# Mutating a nanobody against a Transmembrane 9 superfamily member

The surface this nanobody covers is made of short stretches of strand and neighbouring loops, and it mixes hydrophobic side chains with polar groups. It belongs to a Transmembrane 9 superfamily member from Pentapetalae, possibly a single domain of that protein. Nothing here is measured: every structure and outcome is a computed prediction.

Target sequence: MREPQMCNIMCRVILDKKIAKEIKRKIDDDYRVNMILDNLPLVVPVRRMDQESSFLYQHGYLVGLKGIYAGSKDEKYFINNHLAFTVKYHKDLQTDSARIVGFEVKPFSVKHEYEGTWNDKTRLTTCDPHAKRTVTNSESPQEVEDKKEIIFTYDVEFETVT

Starting nanobody: QVQLVESGGGLVQAGGSLRLSCAASGLISSIKAMGWFRQAPGKEREFVAAITRDGNTKYADSVKGRFTISRDNSKNTQYLQMNSLKPEDTAVYYCAAGLNELVAIEELYDYWGQGTQVTVSS

Co-folded model of the target and the binder:
């Protein structure tokens, strides 16, 4: 039986100028992060509107995006620091055995928030399994600049396929 | 939770005008931006225009000065006025709605219409 995971904190970093510049360069280059699970490559499903809500699959996720707020002329850089994983599996009902058949992700940029001072037991208000709250596109995105605090998080959900 | 319905597409001569409409329904209070994307045959979908809840707009360079996005909050409807149409504007036009004020990034739009065809003849 697979157990879903919500809002696991991977790490926390505070950027310096050198690292921020390197991340911006990778974003400019459309750098994609690849992963492998059980010999399956990580893919990002992209909705295709021209064929009945079908999906295309891209290998790896973009490390970040450039964006502009409407009414602003300045491009900003945002890092995809939250990963919502979907692990697809096929289950043999007679033996209760399963094998992984898909490894998917939806990346998000989120400026994580929390109360108080950071420590190893800190809970995020932007991503909290106890409140059944995970990251959506409604959250403020995480800008890439010198001295920015970036907290990396992920969800894991499991989906049966026939 | 949000449904978008486009209308106003069709066939028009080069130099002509069309006005596209996109009516939004459902849980629309969470929408922070509405936009238009277009996809020509064999090409990737591209950003056209967007408007935020606060009325700020953004246009792709290829349509700036020719297209105008606006909205009527009383009808929960946005409009794309397309003037001085060129054959290059031929595409399926999609209305989109997002929960974020970052515009021109396709991945940040959670809701999409089914599209309306615009064909500009020479």
């Amino acid at each position: 039986m697979r157990e879903p995971q919500m809002c696991n904190i991977m790490c926390r970093v505070i950027l310096d100028k050198k690292i921020a510049k390197e991340i911006k360069r990778k974003i400019d280059d459309d750098y994609r992060v690849n992963m492998i699970l059980d010999n399956l490559p990580l893919v990002v499903p992209v909705r295709r509107m021209d064929q009945e809500s079908s999906f295309l699959y891209q290998h790896g996720y973009l490390v970040g995006l450039k964006g502009i707020y409407a009414g602003s002329k300045d491009e900003k850089y945002f890092i995809n620091n939250h990963l919502a994983f979907t692990v697809k599996y096929h289950k043999d009902l007679q033996t209760d055995s399963a094998r992984i058949v898909g490894f998917e992700v939806k990346p998000f940029s989120v400026k994580h928030e929390y109360e108080g001072t950071w420590n190893d037991k800190t809970r995020l208000t932007t991503c909290d399994p106890h409140a059944k709250r995970t990251v959506t596109n409604s959250e403020s995105p995480q800008e890439v600049e010198d001295k920015k605090e970036i907290i990396f998080t992920y969800d894991v959900e499991f989906e049966t396929v026939t | 939770q949000v449904q978008l319905v486009e209308s106003g597409g069709g066939l028009v001569q080069a130099g002509g005008s069309l006005r596209l409409s996109c009516a939004a329904s459902g849980l629309i209070s969470s929408i922070k931006a509405m936009g238009w994307f277009r996809q020509a045959p064999g090409k990737e979908r591209e950003f056209v225009a967007a408007i935020t809840r606060d009325g700020n707009t953004k246009y792709a360079d290829s349509v700036k000065g020719r297209f105008t996005i606006s909205r009527d909050n009383s009808k929960n409807t946005q409009y794309l006025q397309m003037n001085s149409l060129k054959p290059e504007d031929t595409a399926v036009y999609y209305c989109a709605a997002g929960l974020n004020e970052l515009v021109a990034i396709e991945e940040l739009y959670d809701y999409w219409g089914q599209g309306t065809q615009v064909t500009v003849s020479s």

Numbering is sequential along each chain and follows no antibody scheme. Initially, the binder's CDR3 covers target L65 to A70, F78 and the loop from N137 to P141. CDR2 lies against target I68, A70 and G71, while framework Y94 and W112 meet target M49. Each variant is made from, and compared with, the best design so far, called the parent sequence.

## T52N and N56D

Q: In CDR2, T52 grazes target A70, and N56 rests on target A70 and G71. What follows from T52N with N56D?

A: The variant outperforms the start in silico and becomes the parent sequence. N52 now packs against A70, D56 keeps both contacts, and binder V103 gains target I68. A snugger fit probably helps, though neither mutation can be credited alone.

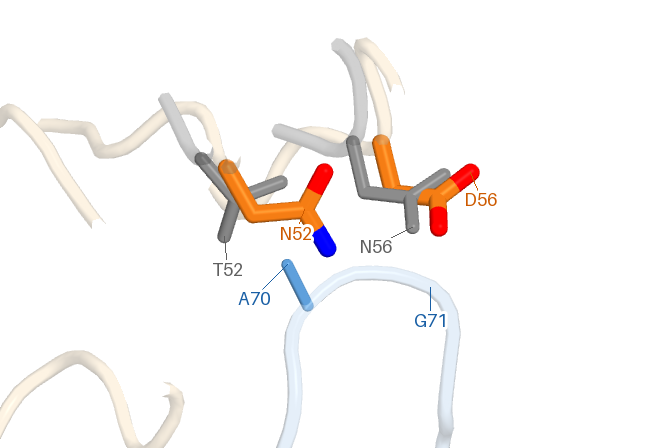
T52N and N56D beside target A70 and G71, with old side chains gray, new ones orange and target residues blue. Dashes in these pictures mark polar contacts in a single prediction; only those that persist from model to model count as bonds in the text.

## K32S and T57G

Q: K32 in CDR1 brushes target S138, and T57 in CDR2 brushes target A70 and G71. How do K32S and T57G fare?

A: They are predicted to weaken binding and are dropped. S32 has no steady contact, and G57 only grazes A70. Binder V103 loses target I68, while binder E107 and L108 lose target N137. Serine's shorter reach or glycine's flexibility may loosen the surrounding loops.

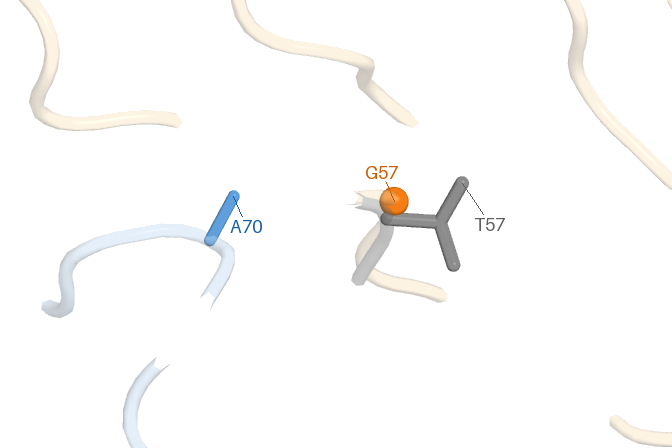
T57G near target A70.

## L102W and I105V

Q: In CDR3, L102 nestles among target I68, Y69, F78 and P141, and I105 lies on target L65 and G67. What about L102W with I105V?

A: This variant scores far below the parent sequence. No reliable pose emerges, so its contacts are unknown. Tryptophan may overfill the hydrophobic patch, and the shorter valine may cover the strand less well.

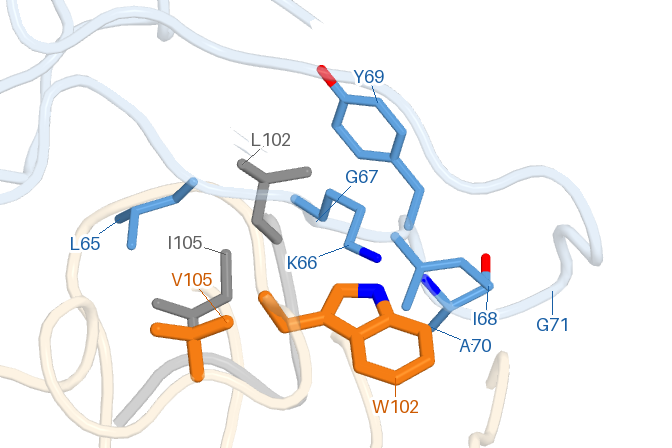
L102W and I105V laid onto the parent's pose, beside target L65 through G71.

## L99F and L108F

Q: These CDR3 leucines meet a polar loop, L99 at target S138 and L108 at target N137. What happens with L99F and L108F?

A: The pair is predicted to be severely damaging, and the model cannot place the binder with confidence. One or both rigid rings may crowd the loop.

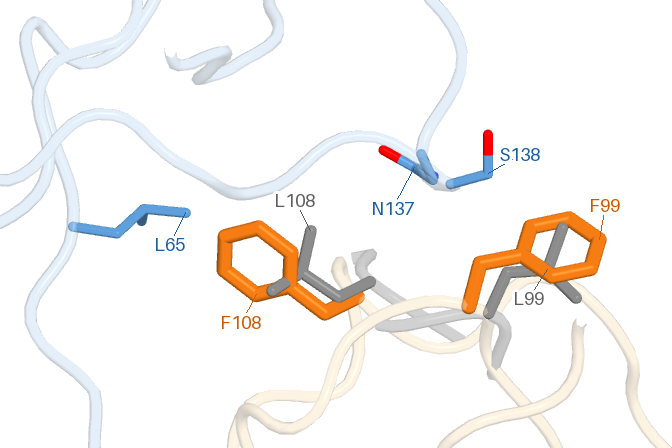
L99F and L108F near target L65, N137 and S138.

## N52T and L99R

Q: Binder N52 sits against target A70, and L99 against target S138. How does restoring threonine with N52T, alongside L99R, compare?

A: It underperforms in silico and is set aside. R99 still meets S138, but T52 only skims A70, and binder V103 loses target I68. This reverses the earlier gains, suggesting that N52 supports that packing, although arginine could share the blame.

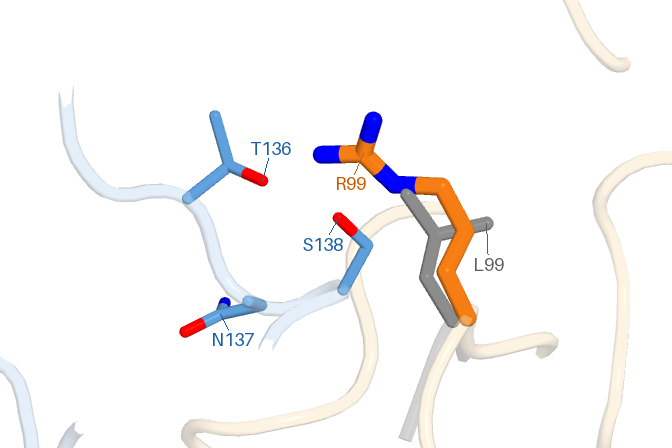
L99R beside target T136, N137 and S138.

## T57H and L99F

Q: Binder T57 lightly touches target A70 and G71, while L99 contacts target S138. What do T57H and L99F do?

A: The combination is predicted to be neutral, so the parent sequence stays. H57 grazes A70, and F99 packs against S138. Position 99 apparently has room for a ring, which casts suspicion on L108F in the earlier pair.

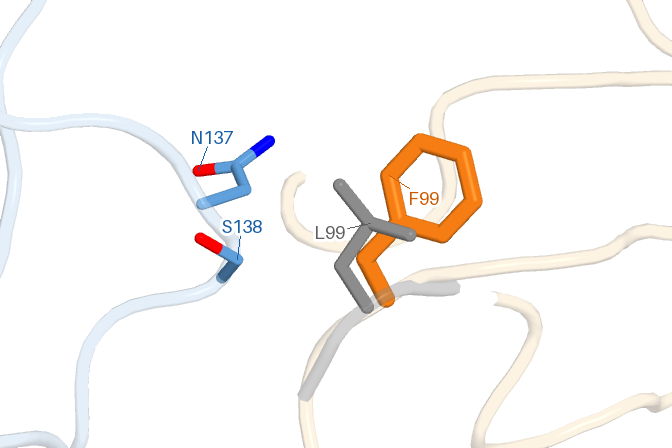
L99F beside target N137 and S138.

## E101I and L102Y

Q: In CDR3, E101 leans on target Y69, and L102 on target I68, Y69, F78 and P141. Where do E101I and L102Y lead?

A: They are predicted to be strongly deleterious, leaving no dependable pose. Tyrosine may fit poorly where leucine's branched side chain sits, but removing glutamate's charge could also matter.

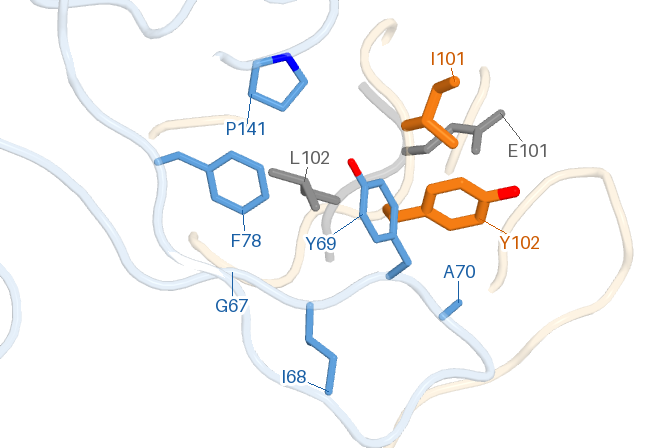
E101I and L102Y laid onto the parent's pose, near target G67 through A70, F78 and P141.

## N100H

Q: N100 in CDR3 hydrogen-bonds to the backbone of target N137 and E139. What is the effect of N100H alone?

A: It is predicted to weaken binding greatly, and the binder's placement becomes uncertain. Histidine can also form hydrogen bonds, but its ring probably cannot match the spacing and direction of asparagine's small amide.

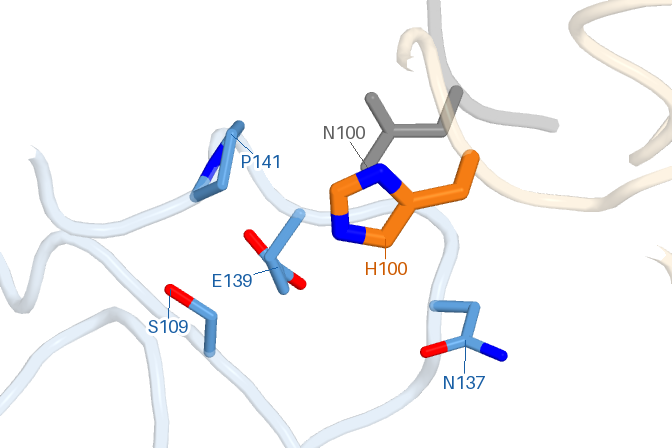
N100H near target S109, N137, E139 and P141.

## A33V

Q: A33 in CDR1 makes no steady contact with the target. What does A33V bring?

A: It is predicted to be beneficial and is carried forward. V33 makes no steady contact either, while packing is lost between binder Y94 and target M49, and between binder L108 and target N137. These contacts do not explain the gain; valine may brace the binder's loops internally.

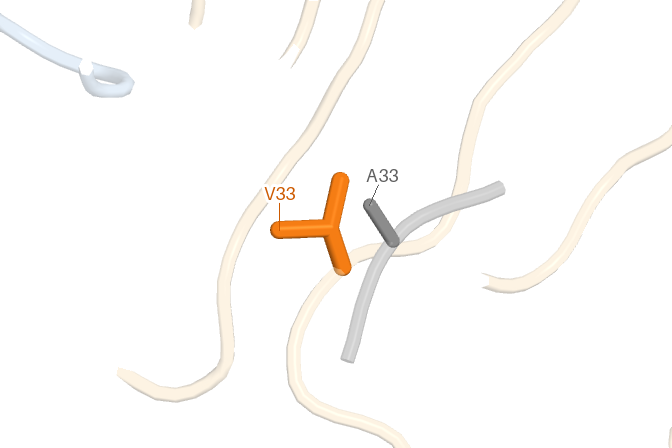
A33V, with no target residue close enough to be drawn.

## L102R

Q: Binder L102 now contacts target G67, I68, Y69, F78 and P141. How does L102R perform?

A: It underperforms badly in silico, with no trustworthy pose. This lone mutation shows that position 102 is sensitive. Arginine is long and charged, and probably suits this hydrophobic patch poorly.

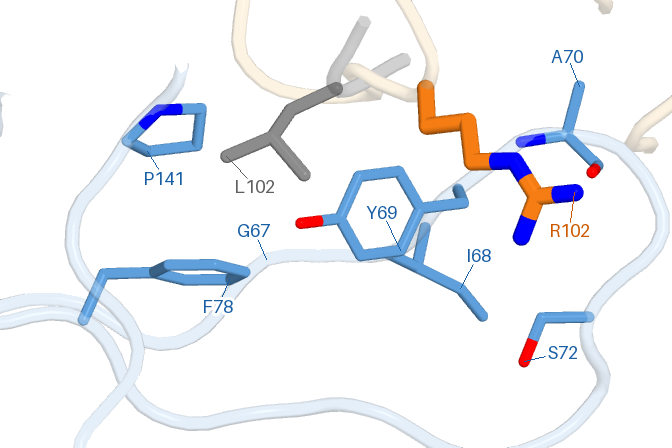
L102R laid onto the parent's pose, near target G67 through A70, S72, F78 and P141.

## T57L and L108Y

Q: Binder T57 now shares a backbone-to-backbone hydrogen bond with target G71, and L108 just reaches target N137. What comes of T57L with L108Y?

A: The variant scores far below the parent sequence. L57 keeps the hydrogen bond, while Y108 brushes target L65, S109, N137 and P141 without settling on any. As with L108F, an aromatic ring here is the likely culprit, though neither is tried alone.

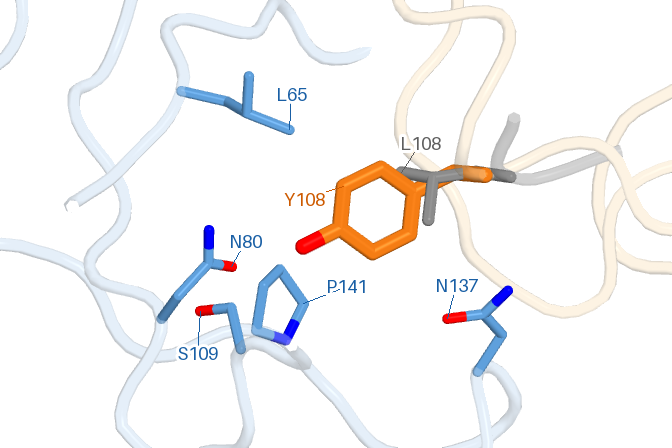
L108Y near target L65, N80, S109, N137 and P141.

## N52T and L99R with V33 present

Q: Binder N52 still packs against target A70, and L99 against target S138. How do N52T and L99R behave in this parent sequence?

A: Here they are predicted to be highly damaging. T52 again only skims A70, and R99 stays on S138. Binder Y94 regains target M49, but hydrogen bonds from binder K32 and T57 to the backbones of target S138 and G71, respectively, disappear. Losing both may explain the larger penalty.

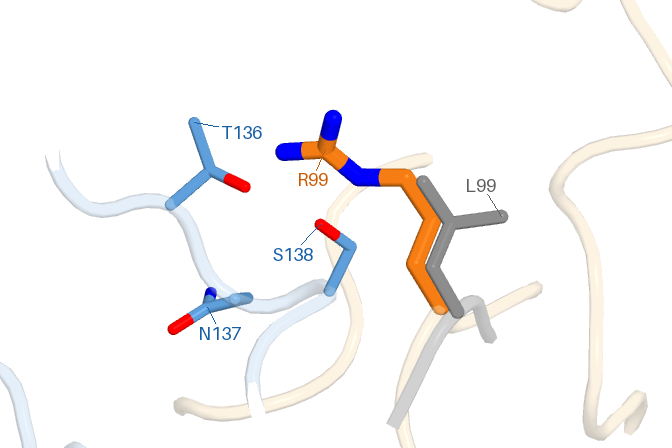
L99R next to target T136, N137 and S138.

## T57I

Q: The backbone of binder T57 bonds to that of target G71. What does T57I change?

A: It is predicted to be tolerated, with no clear gain, and is not kept. I57 merely grazes target A70, and binder Y94 regains target M49. The G71 bond is gone, so it seems dispensable on its own.

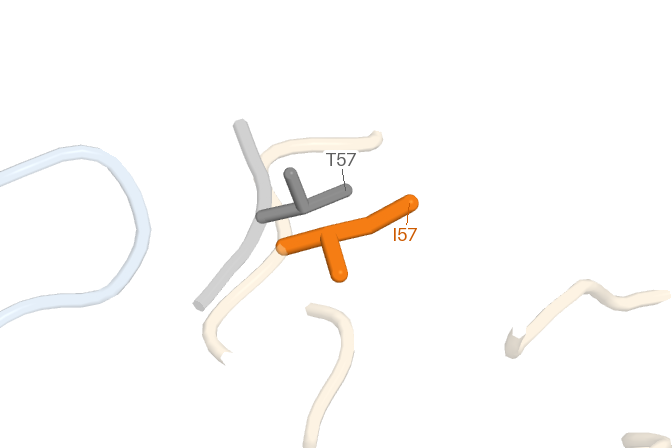
T57I, with no target residue within drawing range.

## T57A and G98S

Q: Binder T57 has its backbone bond to target G71, while G98 in CDR3 has no steady target contact. What results from T57A with G98S?

A: The pair is predicted to strengthen binding and becomes the parent sequence. A57 only brushes target A70, and S98 makes no steady contact. However, binder K58 now packs against A70 and hydrogen-bonds to the backbone of target A70 and S72. Alanine may let K58 settle, or serine may stiffen CDR3; their effects cannot be separated.

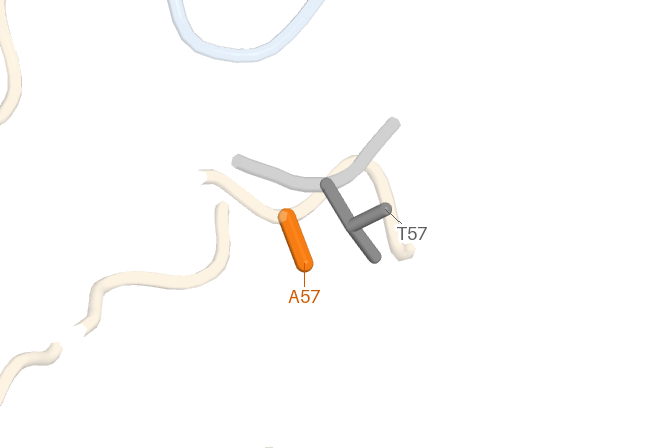
T57A, with no target residue near enough to be drawn.

## N100K and D110Q

Q: In CDR3, N100 bonds to the backbone of target N137 and E139, and D110 both packs against and hydrogen-bonds to N137. How do N100K and D110Q fare?

A: They score far below the parent sequence and yield no convincing pose. Both side chains grow longer and change charge, probably disrupting closely spaced hydrogen bonds.

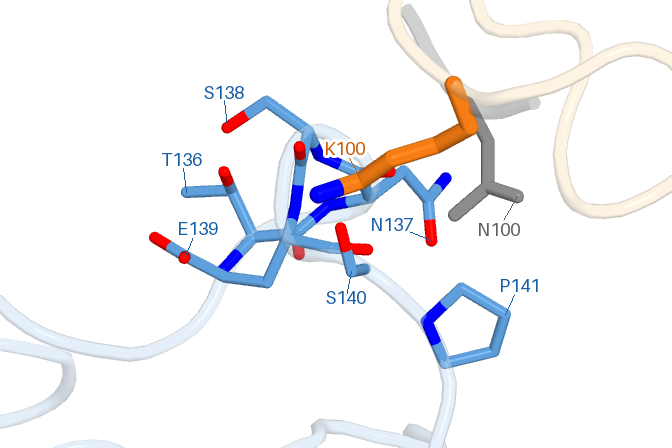
N100K and D110Q's design laid onto the parent's pose, showing N100K near target T136 through P141.

## What the target wants

The best design carries A33V, T52N, N56D, T57A and G98S. It scores far above the start, and its interface is predicted with confidence.

Final nanobody: QVQLVESGGGLVQAGGSLRLSCAASGLISSIKVMGWFRQAPGKEREFVAAINRDGDAKYADSVKGRFTISRDNSKNTQYLQMNSLKPEDTAVYYCAASLNELVAIEELYDYWGQGTQVTVSS

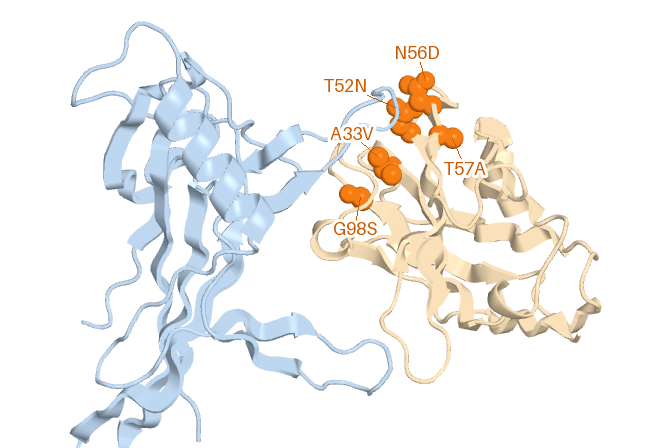
The final complex, with the target pale blue, the binder pale orange and side chains that differ from the start as orange spheres.

The predictions favor a CDR3 that serves two surfaces. On the hydrophobic one, aliphatic L102 meets target I68, Y69, F78 and P141, flanked by V103 on target I68 and A70, and I105 on target L65 and G67. On the polar loop, they favor N100's small amide against the backbone of target N137 and E139. Binder D110 and the backbone of E107 add hydrogen bonds to N137, E101 to target S140, and K32 to the backbone of target S138.

In CDR2, the favored arrangement has N52 and D56 against target A70, with K58 reaching the backbone of target A70 and S72. Binder positions 57 and 99 allow some variety, and V33 helps without steady target contact. The predictions argue against replacing N100 or putting arginine at 102 and, on evidence from paired mutations only, against aromatic rings at 102 or 108 and combining N52T with L99R.